# A nanobody against a STAS/SEC14 domain protein

The target is a STAS/SEC14 domain-containing protein from Cytophagales.

Target sequence: MPVTTINYRNKDIVLVDYTQCKTKEEMIDTIRLTAQVFKATPGKILTLSDFTGTFGSKEFMDESKKLSVEIFRAKTEKAAVIGITGVKKVLLKSFNAFSINKIPFETKEEALEYLVAE

The starting binder is a nanobody: EVQLVESGGGLVQPGGSLRLSCAASGRTFGVNVMGWYRQAPGKGRELVAGIDAGSGFTGYADSVKGRFTISRDNAKNTLYLQMNSLRPEDTAVYYCAFQLTDRSTPYPKDYIYWGQGTLVTVSS

The two are predicted to dock like this:
């Protein structure tokens, strides 16, 4: 449900929607589902995550680091995020140092253009 | 509503240290990150450091990495910024910020509460 694949300008992009997650467990379930989709998808992946209204669980950060080492680092060509506002911006920068580099954008359209750009 | 009061600013020589405090009262449900911004005369407000309320994970602007440390004391509802090796370009009004998410609708929205600021002047 929260993880879908779209085609944008002839490139497939995995969309990860955290916006309806109300608990840290739902956040963790979503990133685990994302990892399953990455494992099942041939080749390297373009991905966009929407964190609007979320961020701030030790358990999610720990799981994200684990899955990044196991799966995302090897499988990701480019990663973009939206919904990272205010103070969260410096936290994202620090988190990227231990995981894949996720580039923040203000809008979904900007993020999609980045992902498909060569 | 969250009310934030900064303290600990003052005049210090280059190379010196200061510790800023931010006392929070009236905390509302949903605070997820806390941080420090600064605003130098004639410039925009700049994000300096942040700490995640749930995990304690921290992040810093490049200009202060290795010199500033953000921390908190949950029992006292207090946020700190330890500033070491201060430089003249660190001169600014420093603002504490508490960020929360309003989830009353299916479209979550972030809000930032600000203190009134505390002045730090780094000058010989």
């Amino acid at each position: 449900m929260p993880v879908t694949t779209i085609n944008y300008r002839n490139k497939d992009i995995v969309l990860v929607d955290y916006t309806q997650c109300k608990t840290k467990e739902e956040m963790i379930d979503t990133i685990r589902l994302t990892a399953q989709v990455f494992k099942a998808t041939p080749g390297k992946i373009l991905t966009l995550s929407d964190f609007t209204g979320t961020f701030g669980s030790k358990e999610f950060m720990d799981e994200s680091k684990k899955l990044s080492v196991e799966i995302f680092r090897a499988k990701t060509e480019k990663a973009a995020v939206i919904g990272i506002t205010g103070v969260k911006k410096v936290l994202l920068k620090s988190f990227n140092a231990f995981s894949i580099n996720k580039i923040p954008f203000e809008t979904k359209e900007e993020a999609l253009e980045y992902l498909v750009a060569e | 509503e969250v009310q934030l009061v900064e303290s600990g600013g003052g005049l210090v020589q280059p190379g010196g240290s200061l510790r800023l405090s931010c006392a929070a009262s009236g905390r509302t449900f949903g605070v997820n990150v806390m941080g420090w911004y600064r605003q130098a005369p004639g410039k925009g407000r700049e994000l300096v450091a942040g700490i995640d309320a749930g995990s304690g994970f921290t992040g810093y602007a490049d200009s202060v990495k290795g010199r500033f440390t953000i921390s908190r004391d949950n029992a006292k509802n207090t946020l700190y910024l330890q500033m070491n090796s201060l430089r003249p370009e660190d001169t600014a009004v420093y603002y504490c910020a508490f960020q929360l998410t309003d989830r009353s609708t299916p479209y979550p929205k972030d809000y930032i509460y600000w203190g009134q600021g505390t002045l730090v002047t780094v000058s010989s």

Residues are numbered sequentially along each chain, not by an antibody scheme. All structures and binding effects here are computed, and none has been measured.

The site combines a helical face, including target residues M61, V87, K88, V90, L91, S94 and F95, with loops around Q20, G53 and T85. Initially, the nanobody's framework and CDR2 cover the helices while CDR3 reaches the loops. Each design edits the template, meaning the best design so far.

## S55T and Q99A

This pair is predicted to bind far less strongly than the template. Binder S55, in CDR2, rests against target S57 and K58, while Q99, in CDR3, hydrogen-bonds to T85 and the V87 backbone. Alanine cannot make those side-chain bonds, and threonine adds a branch. The variant finds no reliable pose, and neither edit can be blamed individually.

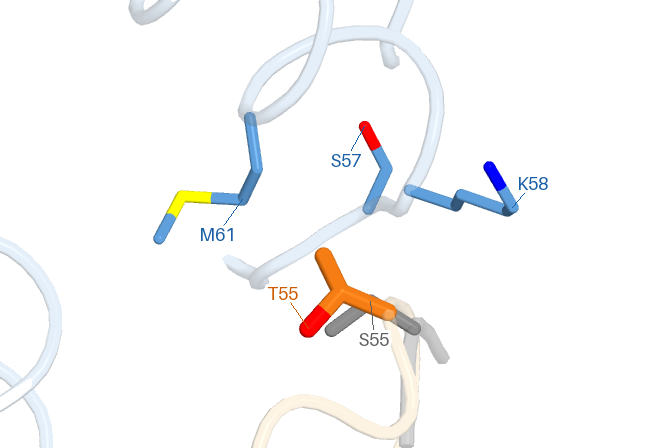
S55T near target S57, K58 and M61, with the old side chain gray, the new one orange and target residues blue. Dashes in these pictures mark polar contacts in a single prediction; the text goes by what most predictions agree on, which may be fewer bonds.

## I112E

Computed affinity is higher with I112E. The CDR3 isoleucine only grazes target G86, whereas glutamate packs against G86 and V87 and hydrogen-bonds to the V87 backbone. Exposed backbone plausibly suits a polar neighbor better than a hydrocarbon. Nearby bonds rearrange: binder Q99 and D110 lose some to T85 and V87, and D110 gains one to G53. I112E enters the template.

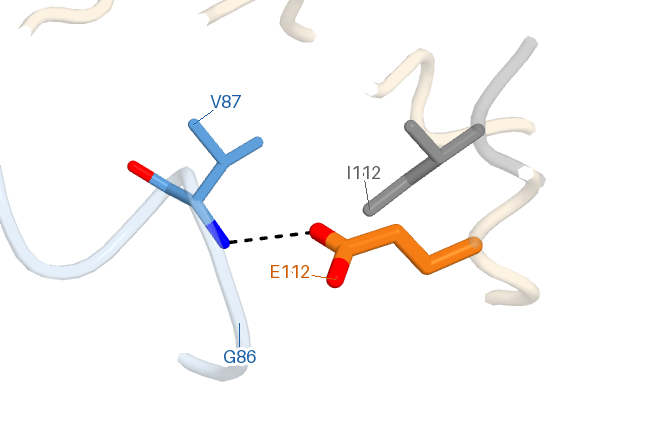
I112E beside target G86 and V87.

## S55F

S55F seems not to matter for predicted binding. Serine touches target S57, and the ring extends that contact to T23, K24 and G56, while binder P108 loses T19. A wider footprint need not mean a tighter grip, and serine stays.

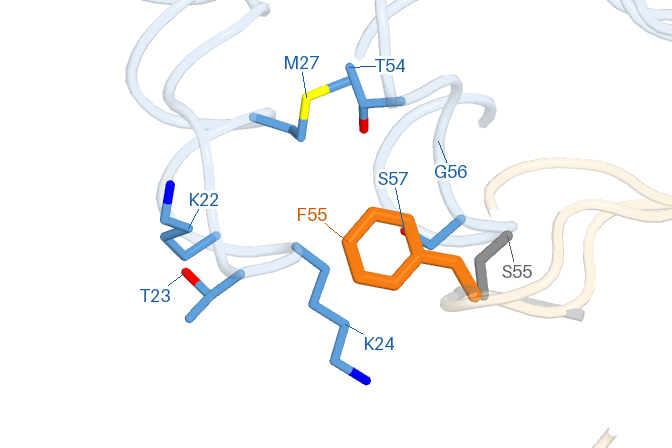
S55F near target T23, K24, G56 and S57, with the old binder laid onto the new pose.

## E112L

In the calculations, E112L is a setback. Leucine merely brushes target V87, giving up glutamate's packing and backbone bond. Like isoleucine, it offers the backbone no polar partner, which may explain why new contacts elsewhere do not compensate. Glutamate stays.

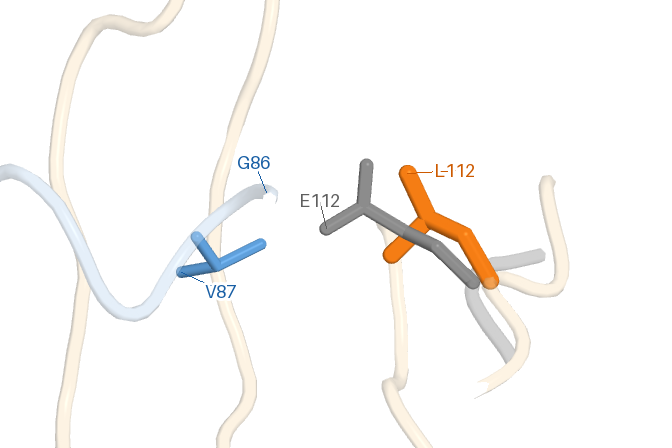
E112L beside target G86 and V87.

## S55W

The S55W variant is expected to bind about as well as the template. Tryptophan reaches the same target residues as phenylalanine, plus M27, and binder P108 again loses T19. The position apparently has room for large rings without rewarding them, so the edit is dropped.

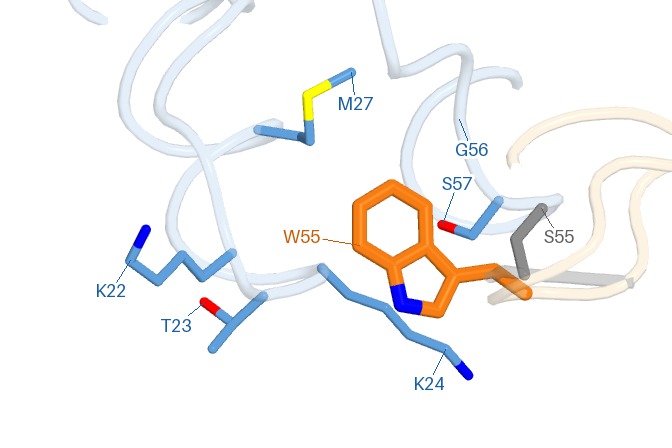
S55W near target T23, K24, M27 and S57, with the old binder laid onto the new pose.

## V31I

With V31I, the modelled interaction keeps roughly its strength. Neither side chain at this CDR1 position makes lasting contact with the target, so the extra carbon has little to act on. Valine remains.

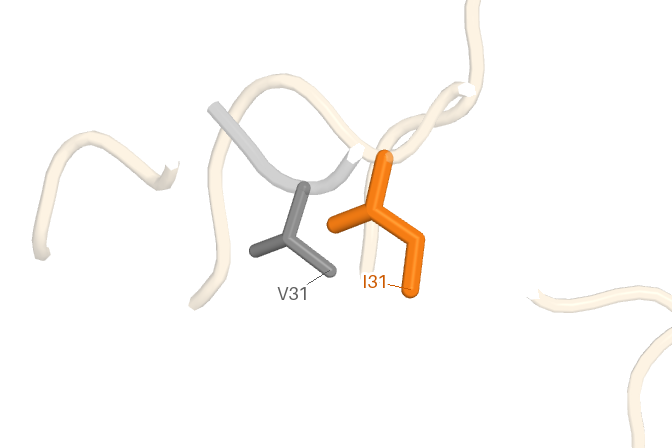
V31I, with no target residue close enough to be drawn.

## G50D

G50D is predicted to bind far more weakly than the template. This CDR2 glycine lightly touches target V90 and L91, and the aspartate variant has no dependable pose. The likely reason is that a side chain crowds the helix and buries a charge against hydrocarbon. Glycine stays.

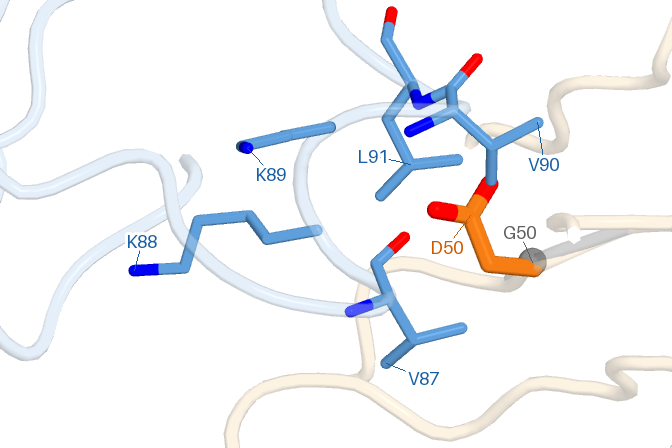
G50D near target V87, V90 and L91, with the variant laid onto the template's pose.

## G59L

Predicted affinity is much lower with G59L. This CDR2 glycine skims target V90, L91 and S94. Leucine might seem a match for that largely hydrophobic surface, yet no credible pose emerges. Probably there is no room for it, and the edit is discarded.

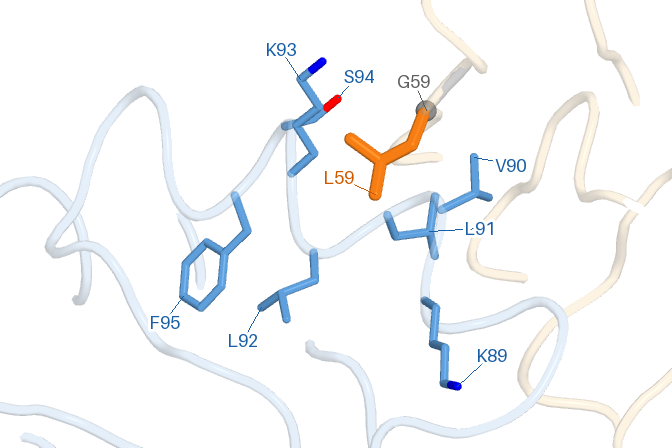
G59L near target V90, L91 and S94, with the variant laid onto the template's pose.

## F57L and R103F

Together these edits seem to hurt computed binding. In CDR2, binder F57 lies on target M61, L91 and S94, whereas leucine contacts target F55 instead. In CDR3, R103 hydrogen-bonds to the backbone of target T19 and G53, whereas phenylalanine only grazes G53. Either the lost helix packing or the lost bonds could be responsible. Neither edit is kept.

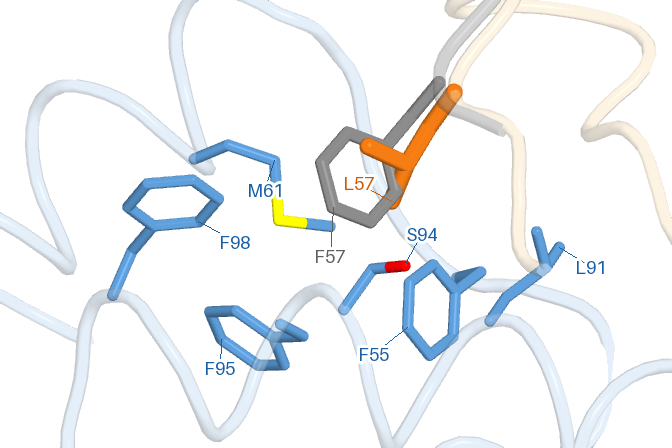
F57L among target F55, M61, L91, S94 and F95.

## G59Q

G59Q is a large predicted setback. Unlike glycine, glutamine packs firmly on target V90 and hydrogen-bonds to S94. However, binder V33 loses L91, P108 loses T19 and E112 loses its packing on V87. As with leucine, added bulk seems to prevent close seating, so glycine stays.

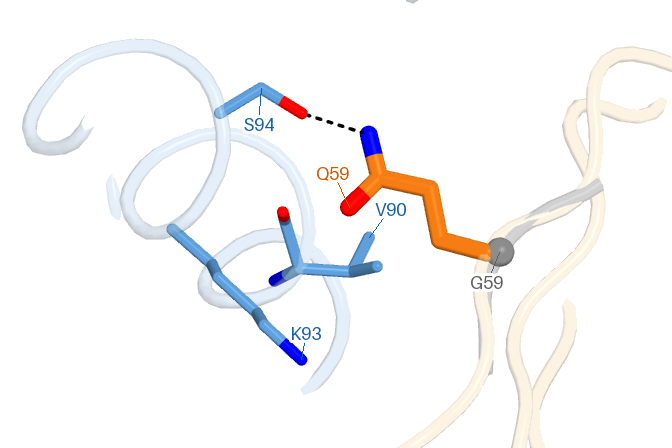
G59Q near target V90, K93 and S94, with the old binder laid onto the new pose.

## Q99K

The Q99K variant is expected to bind less tightly than the template. Lysine preserves glutamine's bond to the target T85 backbone, adds one to its side chain and packs on K88. These contacts do not explain the decline, though placing a positive charge beside K88 might. Glutamine is retained.

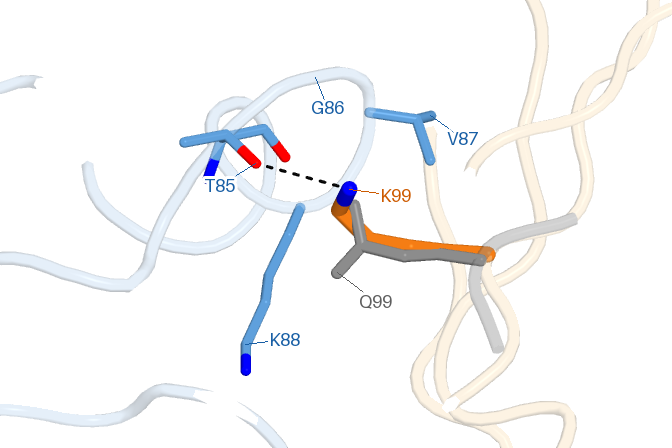
Q99K near target T85, V87 and K88.

## V33A and T101I

With this pair, the modelled interaction gains strength. In CDR1, alanine keeps valine's contact with target K88 but gives up V87 and L91. In CDR3, isoleucine keeps threonine's contact with G53 and adds target F55, a natural hydrophobic partner. Binder N32 also settles against F55 and K88, while D110 loses its salt bridge to K88. Closer packing around target F55 may account for the gain, but the edits' shares are unknown. Both enter the template.

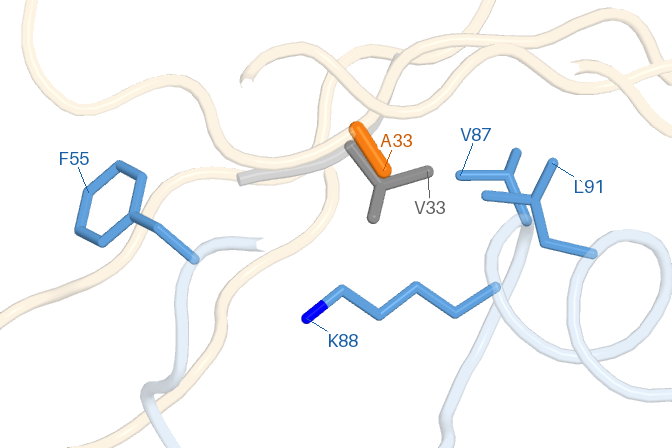
V33A near target F55, V87, K88 and L91.

## G59L with A33 and I101

On the updated template, G59L is predicted to bind far less strongly. Glycine still skims target V90, L91 and S94, and leucine again yields no reliable pose. The intervening edits apparently open no space here, and glycine remains.

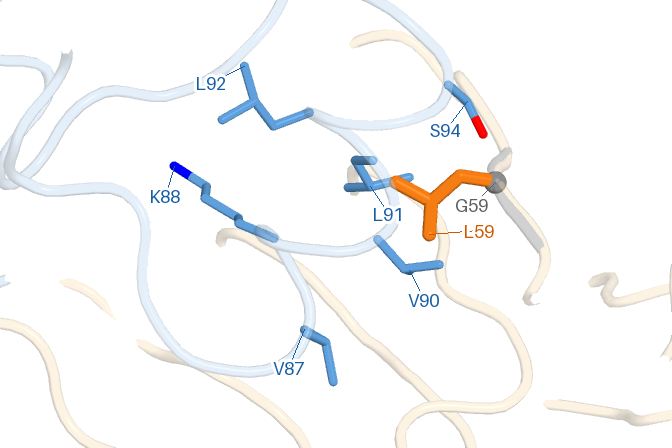
G59L near target V90, L91 and S94, with the variant laid onto the template's pose.

## G50K and F57Q

Computed affinity is far lower for this pair, which has no trustworthy pose. Lysine puts a long, charged chain where glycine lies near target V90 and L91. Glutamine removes the ring that covers M61, L91, S94 and F95. Both bring polarity to a hydrophobic face, but their effects cannot be separated, and neither is kept.

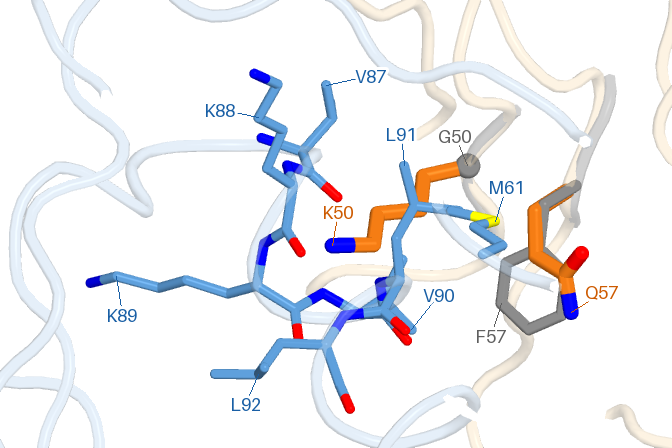
G50K and F57Q near target M61, V90 and L91, with the variant laid onto the template's pose.

## F29S

F29S seems to help predicted binding. Neither phenylalanine nor serine at this CDR1 position touches the target steadily, so contacts do not explain the gain. An effect on loop shape is only a possibility. F29S enters the template.

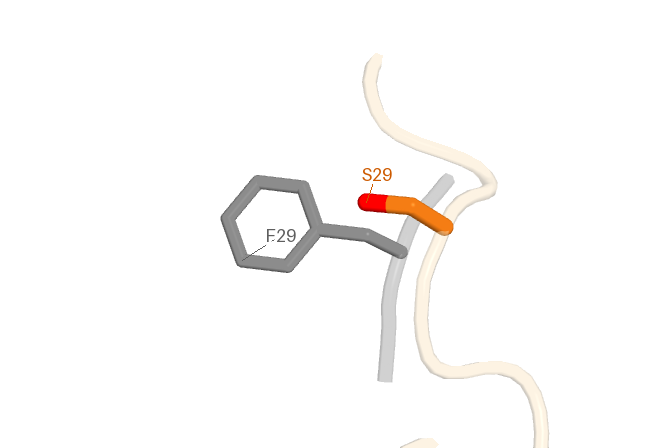
F29S, with no target residue close enough to be drawn.

## E112H

For predicted binding, E112H is about neutral. Histidine only brushes target T85 and G86 and lacks glutamate's bond to the V87 backbone, but binder Q99 now bonds there instead. That handover may offset the loss, suggesting that glutamate's own bond is replaceable. The template keeps glutamate.

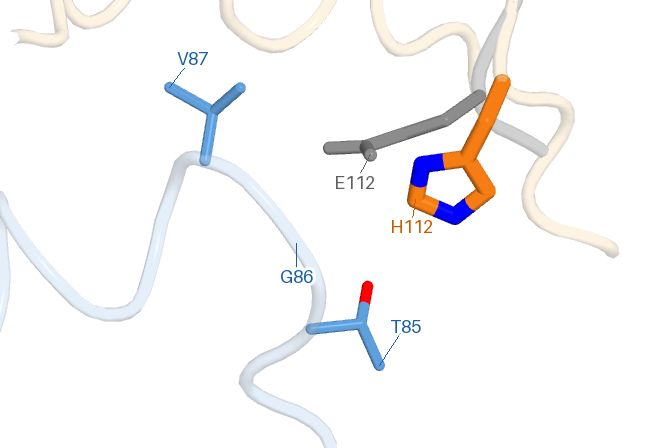
E112H near target T85, G86 and V87.

## The final design

The best design carries F29S, V33A, T101I and I112E. It is predicted to bind far better than the starting nanobody, through a confidently modelled interface.

Final sequence: EVQLVESGGGLVQPGGSLRLSCAASGRTSGVNAMGWYRQAPGKGRELVAGIDAGSGFTGYADSVKGRFTISRDNAKNTLYLQMNSLRPEDTAVYYCAFQLIDRSTPYPKDYEYWGQGTLVTVSS

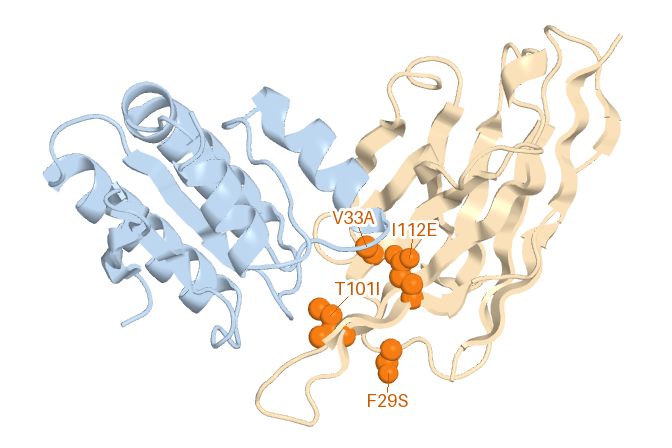
The whole final complex, with the target pale blue, the binder pale orange and the side chains that differ from the start as orange spheres.

## What the target wants

Along the helices, the predictions favor a close, largely hydrophobic fit. Binder F57 covers target M61, L91, F95 and F98, while Y37 and L47 pack on V87. Glycines at binder positions 50 and 59 appear to let that face approach. Binder D52 and D62 form salt bridges with target K88 and K93, although their importance is untested.

At the loops, the predictions favor polar partners for exposed backbone: neutral Q99 at target T85, R103 at G53, and glutamate or histidine at binder position 112, near G86. The hydrophobic I101 against target F55 is favored in combination with a small A33. Outside the interface, serine is preferred to phenylalanine at binder position 29.

The predictions argue against side chains at binder positions 50 and 59, lysine at 99, aliphatic residues at 112, and replacing F57 and R103 together. Large rings at binder position 55 add contact without an expected gain in affinity.